# Tuning a nanobody against a phage-related protein

A phenylalanine projecting from a helix was the landmark of this site on the target, a phage-related protein from Aromatoleum aromaticum. The starting nanobody gathered CDR1 and CDR2 side chains around its ring. Every structure and binding outcome described here came from computational prediction, and none was measured.

Target sequence: MAAGRDLTNYQTTLIIGQMKTLRFVGSSLDDLQDFPADARRAAGFELFAVQRGLMPTDFKPMLAVGPGAYEIRLHVLGEWRVIYVARFEDAVYVLHAFQKKTQKTPKQDIELAARRYKQIGDRT

Starting nanobody: QVQLVETGGGLVQAGGSLRLSCAASGRTSGIDYMAWFRQAPGTEREFVALIDVDGRAHYADSVKGRFVISRDNDKNMAYLQMNSLKSEDTAIYYCGAFRFNFELLSYGIENIAYWGQGTQVTVSS

Here is the predicted structure of the unmutated complex.
């Protein structure tokens, strides 16, 4: 560290470039926090990329949830899924987070995400 | 408190290669991701590449296939191998280190980011 340098030179809260805020619908934040630590970190990494307008490493379109909805597929200490939508200008909305215990995403998880998707549209 | 120092910038001919290094020091145990951004004169700083602790990476479309990000967790280093350089790659390259916190994000607070001072890369034709 150069002498006389303020700690603020190495820390900024500013988002460099345009980066959408994350918003968590319903219990989705709590559900993500219940992931094992390595899975949470992997989810955060992919969501960081989505905030920058990128697609996750492994994803699936979720047309049954709504236009522009996608499922992040995580393979860390199990199979984990994060359903989100990023087509709105104000934020990336995290709709649902869960452990996949079957080959297909359960109908109840799709339906929950779809209900939460509609909550975004009602507010705008 | 995390300090970042970039090295390896310089002048290189178009089509050439360059390898940037970023050394992190201080309280590095909480760093979740490291990244490279760049800024050309008269532009906003733009995303280049991102890497997590397990080596997963994302790239901007403009550099995908030409640049490779990597890290050495034991040395707290991140690297950017830049191949097939173009004049459009001329910029100051900044290393960033990030700690992700879901609880802060739920209140609209962004991730904590630490930045280096940058290293100049100039690509001549």
């Amino acid at each position: 560290m150069a002498a006389g340098r303020d700690l603020t030179n190495y820390q900024t809260t500013l988002i460099i470039g345009q980066m959408k805020t994350l918003r968590f619908v319903g219990s989705s934040l709590d559900d993500l926090q219940d992931f094992p630590a390595d899975a949470r970190r992997a989810a955060g990494f992919e969501l960081f990329a989505v905030q920058r307008g990128l697609m996750p490493t492994d994803f699936k379109p979720m047309l049954a949830v709504g236009p522009g909805a996608y499922e992040i597929r995580l393979h860390v200490l199990g199979e984990w899924r994060v359903i989100y939508v990023a087509r709105f200008e104000d934020a990336v909305y995290v709709l649902h987070a869960f452990q996949k215990k079957t080959q297909k995403t359960p109908k109840q998880d799709i339906e929950l995400a779809a209900r939460r998707y509609k909550q975004i549209g009602d507010r705008t | 408190q995390v300090q970042l120092v970039e090295t390896g910038g310089g002048l290189v001919q178009a089509g050439g290669s360059l390898r940037l290094s970023c050394a992190a020091s201080g309280r590095t145990s909480g760093i979740d991701y490291m990244a490279w951004f760049r800024q050309a004169p008269g532009t906003e700083r733009e995303f280049v590449a991102l890497i997590d602790v397990d080596g997963r990476a994302h790239y901007a479309d403009s550099v995908k296939g030409r640049f490779v990000i990597s890290r050495d967790n034991d040395k707290n280093m991140a690297y950017l191998q830049m191949n097939s350089l173009k004049s459009e790659d001329t910029a100051i390259y900044y290393c960033g280190a990030f700690r992700f916190n879901f609880e802060l994000l739920s209140y609209g607070i962004e991730n904590i980011a630490y930045w280096g001072q940058g290293t100049q890369v100039t690509v001549s034709s």

Numbering runs sequentially along each chain and follows no antibody scheme. The landmark was target F45, contacted by binder Y33, L50, D52, R56 and H58. One helical turn away, target F48 met binder Y33, L50 and F98. From CDR3, binder F102 reached a largely hydrophobic patch that included target F24, L29 and L32.

Each candidate carried one substitution and was compared with the baseline, the best design so far.

## L105->Y

Replacing this CDR3 leucine with tyrosine was predicted to be harmless, with no advantage that would change the baseline. Both side chains lay against target L22 and F24, suggesting that this surface had room for a ring. Binder Y33 gained a hydrogen bond to the backbone of target R41, without evident benefit.

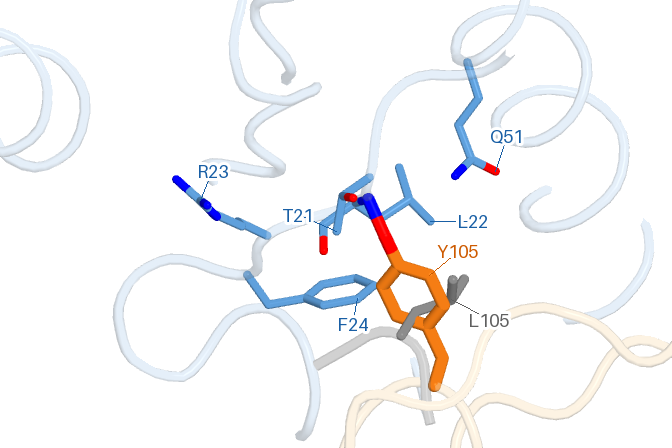
L105->Y, with the old side chain in gray, the new one in orange, and target residues including L22, F24 and Q51 in blue. Here and below, any dashes link polar atoms that lie close in one sampled model; some don't hold up in repeat predictions, and the text doesn't count them.

## R56->N

Asparagine at this CDR2 position was expected to enhance affinity greatly, and the candidate became the baseline. Like arginine, it rested on target F45, but the nanobody shifted. Binder Y33 gained a hydrogen bond to the backbone of target R41, and binder E110 reached target I16. A short, neutral side chain may have let CDR2 settle more comfortably than a long, charged one.

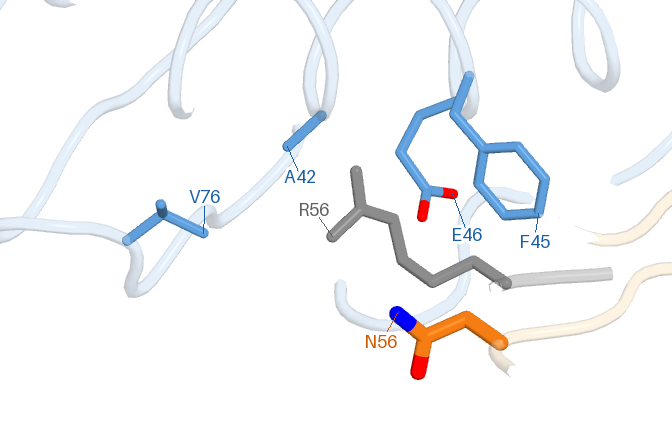
R56->N beside target A42, F45, E46 and V76.

## N56->L

Leucine in the same place was predicted to be harmful, so N56 stayed. It kept the contact with target F45 and added target T57, to which binder H58 now hydrogen-bonded. However, the pose moved and binder E110 left target I16. Since asparagine outperformed both arginine and leucine, the position seemed to suit a compact polar group.

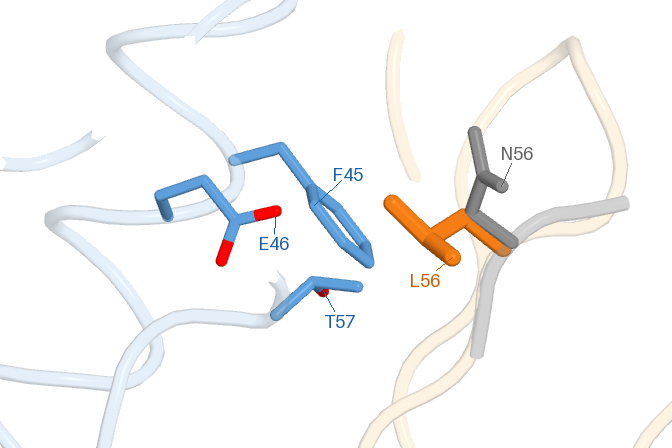
N56->L with target F45, E46 and T57.

## D32->G

This CDR1 substitution was expected to reduce affinity sharply and was discarded. In the baseline, D32 lay against target R41 and formed a salt bridge with it. Glycine has no side chain to pair with arginine and can also loosen a loop. The candidate could not be placed reliably on the target, so its contacts remained unknown.

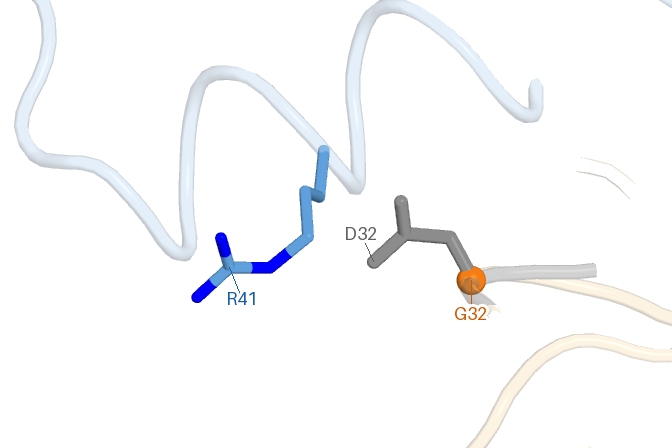
D32->G near target R41, with the variant laid onto the baseline's pose.

## D32->N

Asparagine at position 32 was predicted to be very harmful, and aspartate was retained. N32 only grazed target R41, the salt bridge disappeared, and binder F102 lost target F24 as the pose changed. Asparagine preserves aspartate's approximate size while removing its charge, so this result and the glycine result together pointed to the charge as the important feature.

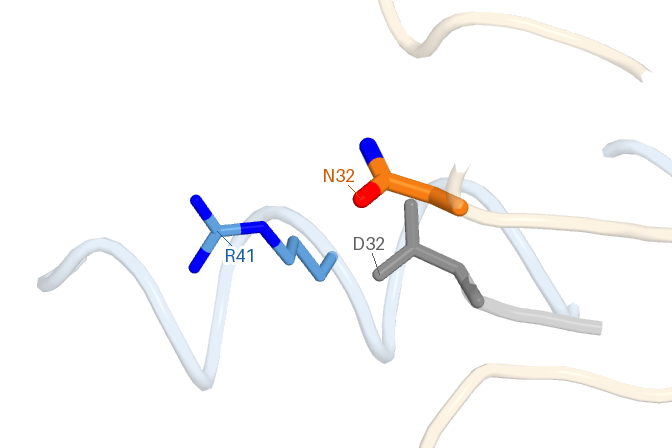
D32->N next to target R41.

## L105->I

Exchanging this CDR3 leucine for its isomer was expected to reduce affinity, leaving the baseline unchanged. L105 had rested on target L22, whereas I105 met target F24 in a shifted pose. Binder H58 also gained a hydrogen bond to target T57. Isoleucine branches closer to the backbone, which may have made it a poorer fit against the target's strand.

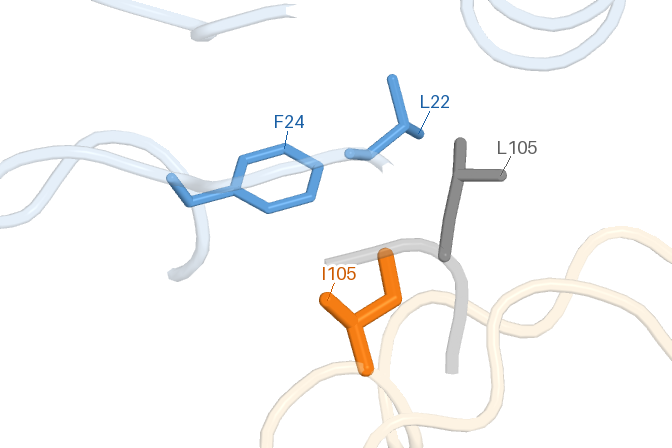
L105->I with target L22 and F24, the old binder laid onto the new pose.

## N111->F

A phenylalanine at this CDR3 position was predicted to be harmful and was not kept. Asparagine had only skimmed target F48, and the new ring packed against it. The nanobody moved, however, and binder F102 lost target F24, L29 and G44. The local gain apparently came at the expense of packing elsewhere in the loop.

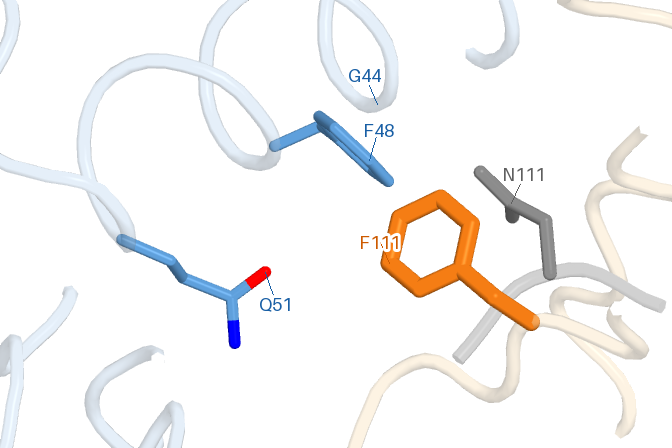
N111->F among target G44, F48 and Q51.

## N111->L

With leucine here, the predicted harm was large, so N111 remained. Leucine also made closer contact with target F48 and displaced the pose. Although binder I109 gained target F24, binder F102 lost the same partners as before. Both hydrophobic replacements thus seemed to unseat F102, though the contacts did not explain why leucine fared so badly.

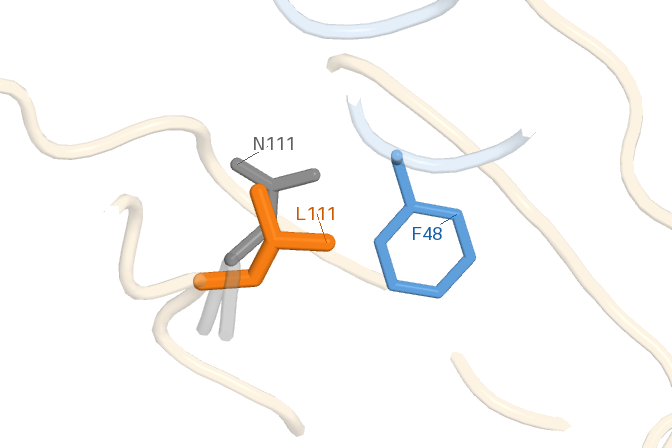
N111->L beside target F48.

## F100->L

Trimming this CDR3 phenylalanine to leucine was predicted to be helpful, and it joined N56 in a new baseline. The ring had lain on target G44, while leucine leaned on target R40. In the adjusted pose, binder Y33 and V53 packed against target R41, and the backbone of binder L105 hydrogen-bonded to target Q51.

In exchange, binder Y33, F47 and S106 gave up packing on target G44, L54 and F24, respectively. Arginine's aliphatic stem can support a hydrophobic neighbor, and the smaller leucine may have allowed a better seat along the helix.

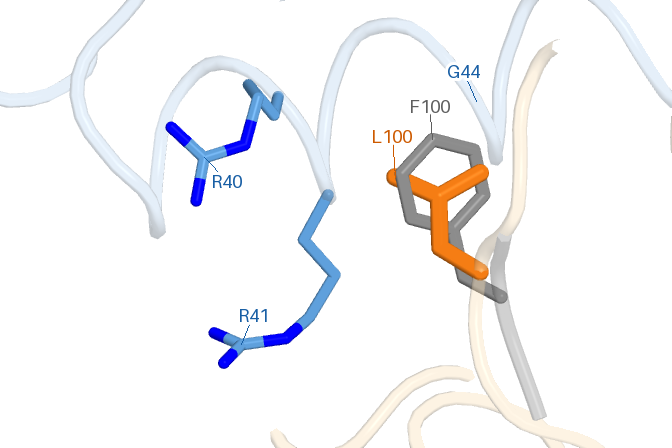
F100->L with target R40, R41 and G44.

## F98->Y

Adding a hydroxyl to this CDR3 ring was expected to reduce affinity greatly, and the baseline stood. Either ring contacted target F48, but tyrosine came with a rearranged interface. Binder F102 lost target L29, binder S106 moved from target L22 to F24, and the backbone bond from binder L105 to target Q51 broke. New contacts with target G44 and M19 did not compensate. The polar hydroxyl may have been hard to accommodate in this hydrophobic region.

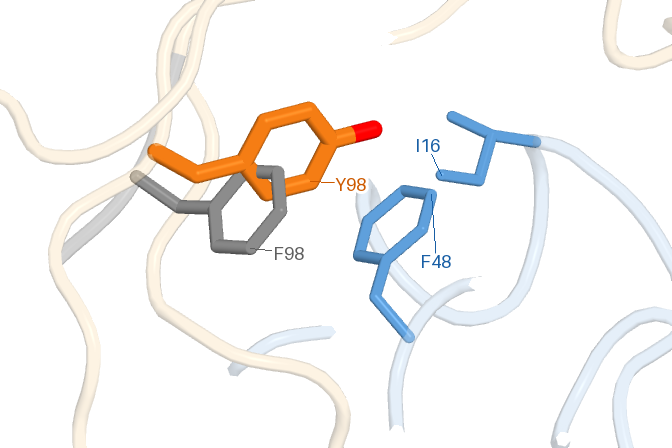
F98->Y near target I16 and F48.

## L100->I

Isoleucine at CDR3 position 100 was predicted to be harmful, so leucine was carried forward. The side chain switched from target R40 to G44, while binder F102 lost target L29 and framework F37 gained target I16. Both less favorable residues here, phenylalanine and isoleucine, sat on G44, which suggested that leucine's shape was better suited to reaching R40.

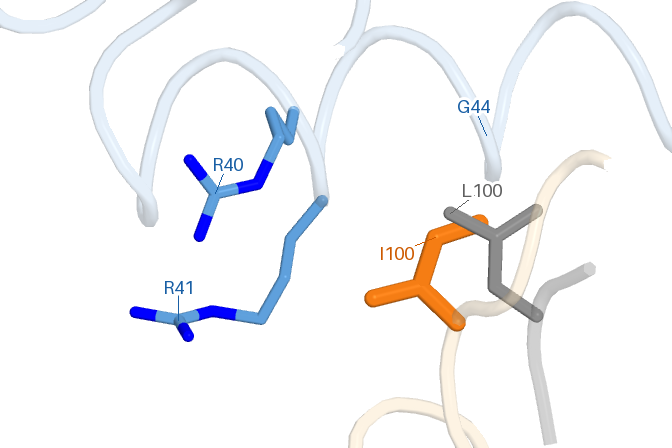
L100->I alongside target R40, R41 and G44.

## E103->G

Removing this CDR3 side chain was predicted to be very harmful, and the candidate was set aside. Glutamate had lain against target L29, whereas glycine merely brushed target L22, G44 and Q51 in an altered pose. Binder H58 lost its hydrogen bond to target E46, binder F98 left target F48, and binder F102 left target A43. New interactions formed with target I16, G17 and the F45 backbone, but glycine's flexibility may have cost the loop its preferred shape.

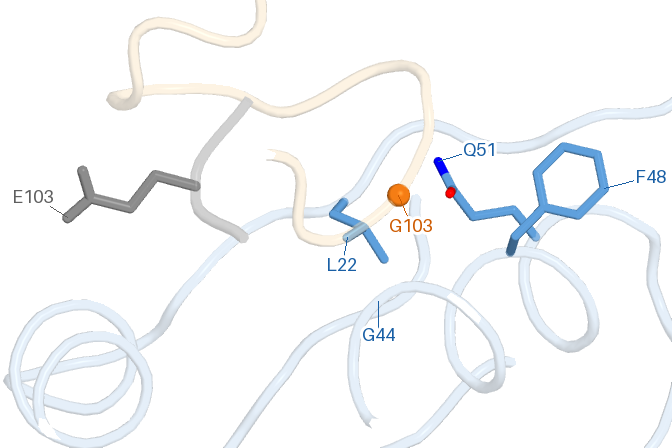
E103->G with target L22, G44, F48 and Q51, the old binder laid onto the new pose.

## L105->F

Phenylalanine at CDR3 position 105 was expected to reduce affinity and was not adopted. The pose shifted, and leucine's packing on target L22 and backbone bond to target Q51 gave way to glancing contacts with G44 and Q51. Ring size alone was an unlikely explanation, since tyrosine had been tolerated in the starting design. That design lacked the Q51 bond, so the newer arrangement may have been less forgiving.

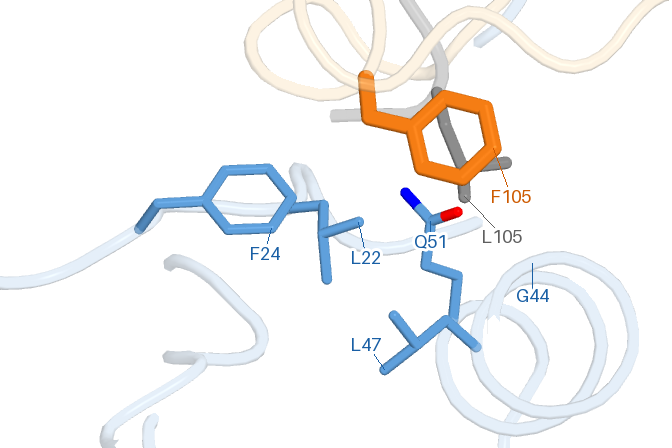
L105->F among target L22, F24, G44, L47 and Q51.

## L105->T

A threonine here was expected to reduce affinity severely, and L105 stayed. Threonine scarcely reached target F24 and kept neither the L22 contact nor the Q51 bond. As the nanobody moved, framework F37 and F47 lost target F48 and binder L100 lost target R40, although the binder F102 backbone gained a bond to target Q33. Threonine branches early like isoleucine and is also smaller and polar, probably a poor match for this hydrophobic strand.

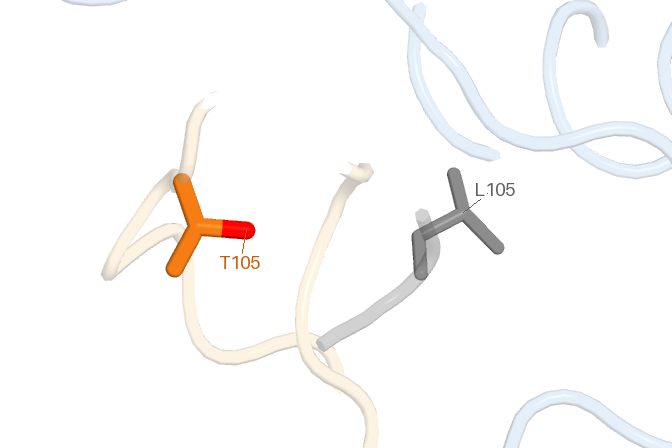
L105->T, the old binder laid onto the new pose, with no target residue close enough to be drawn.

## R99->K

This conservative CDR3 substitution was predicted to be harmless but offered no gain, so the baseline kept arginine. Neither side chain made steady contact with the target, which probably explained the tolerance. Elsewhere, binder Y33 picked up packing against target G44.

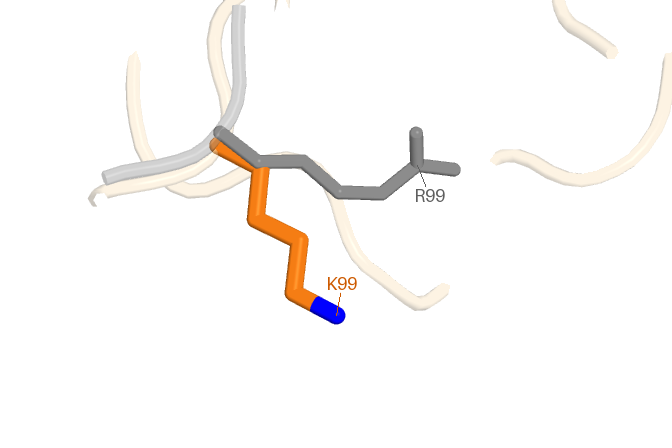
R99->K, with no target residue near enough to appear.

## The resulting design

The best design carried R56->N + F100->L and was expected to have greatly enhanced affinity relative to the start. Its interface was modelled with confidence.

Final nanobody: QVQLVETGGGLVQAGGSLRLSCAASGRTSGIDYMAWFRQAPGTEREFVALIDVDGNAHYADSVKGRFVISRDNDKNMAYLQMNSLKSEDTAIYYCGAFRLNFELLSYGIENIAYWGQGTQVTVSS

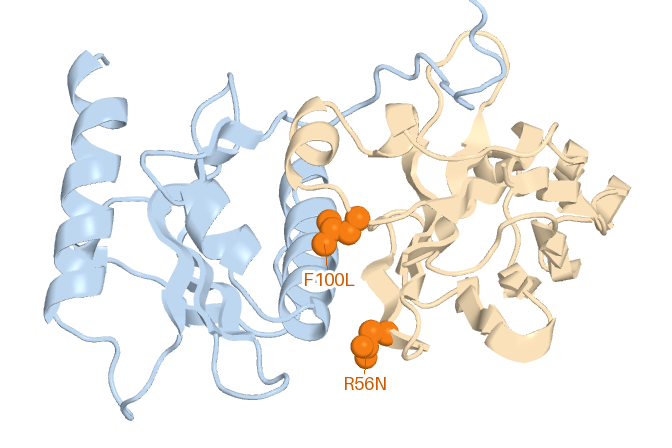
The whole final complex, with the target in pale blue, the binder in pale orange, and the side chains from R56->N + F100->L as orange spheres.

## What this target wanted from a binder

The predictions favored covering both phenylalanines on the target helix. Binder Y33, L50, D52, N56 and H58 surrounded target F45, with compact, polar asparagine the best residue tried at 56. Binder F37, F47, L50, F98 and I109 gave target F48 a hydrophobic cover. Polar interactions complemented this packing, notably a salt bridge from an acidic binder residue at 32 to target R41 and a hydrogen bond from binder H58 to target E46.

In CDR3, the predictions favored leucine at 100 against target R40, glutamate at 103 against target L29, and leucine at 105 against target L22, its backbone bonded to target Q51. Binder F102 was never substituted, but its ring spanned target L29, L32, R40, A43 and L47, and it lost contacts in many of the poorer candidates.

The changes to avoid, by these predictions, were loss of the charge at binder position 32, arginine or leucine at 56, a hydroxyl on the ring at 98, early branching at 100 or 105, glycine at 103, and bulky hydrophobic residues at 111. With N56 and L100 in place, phenylalanine at 105 was also disfavored.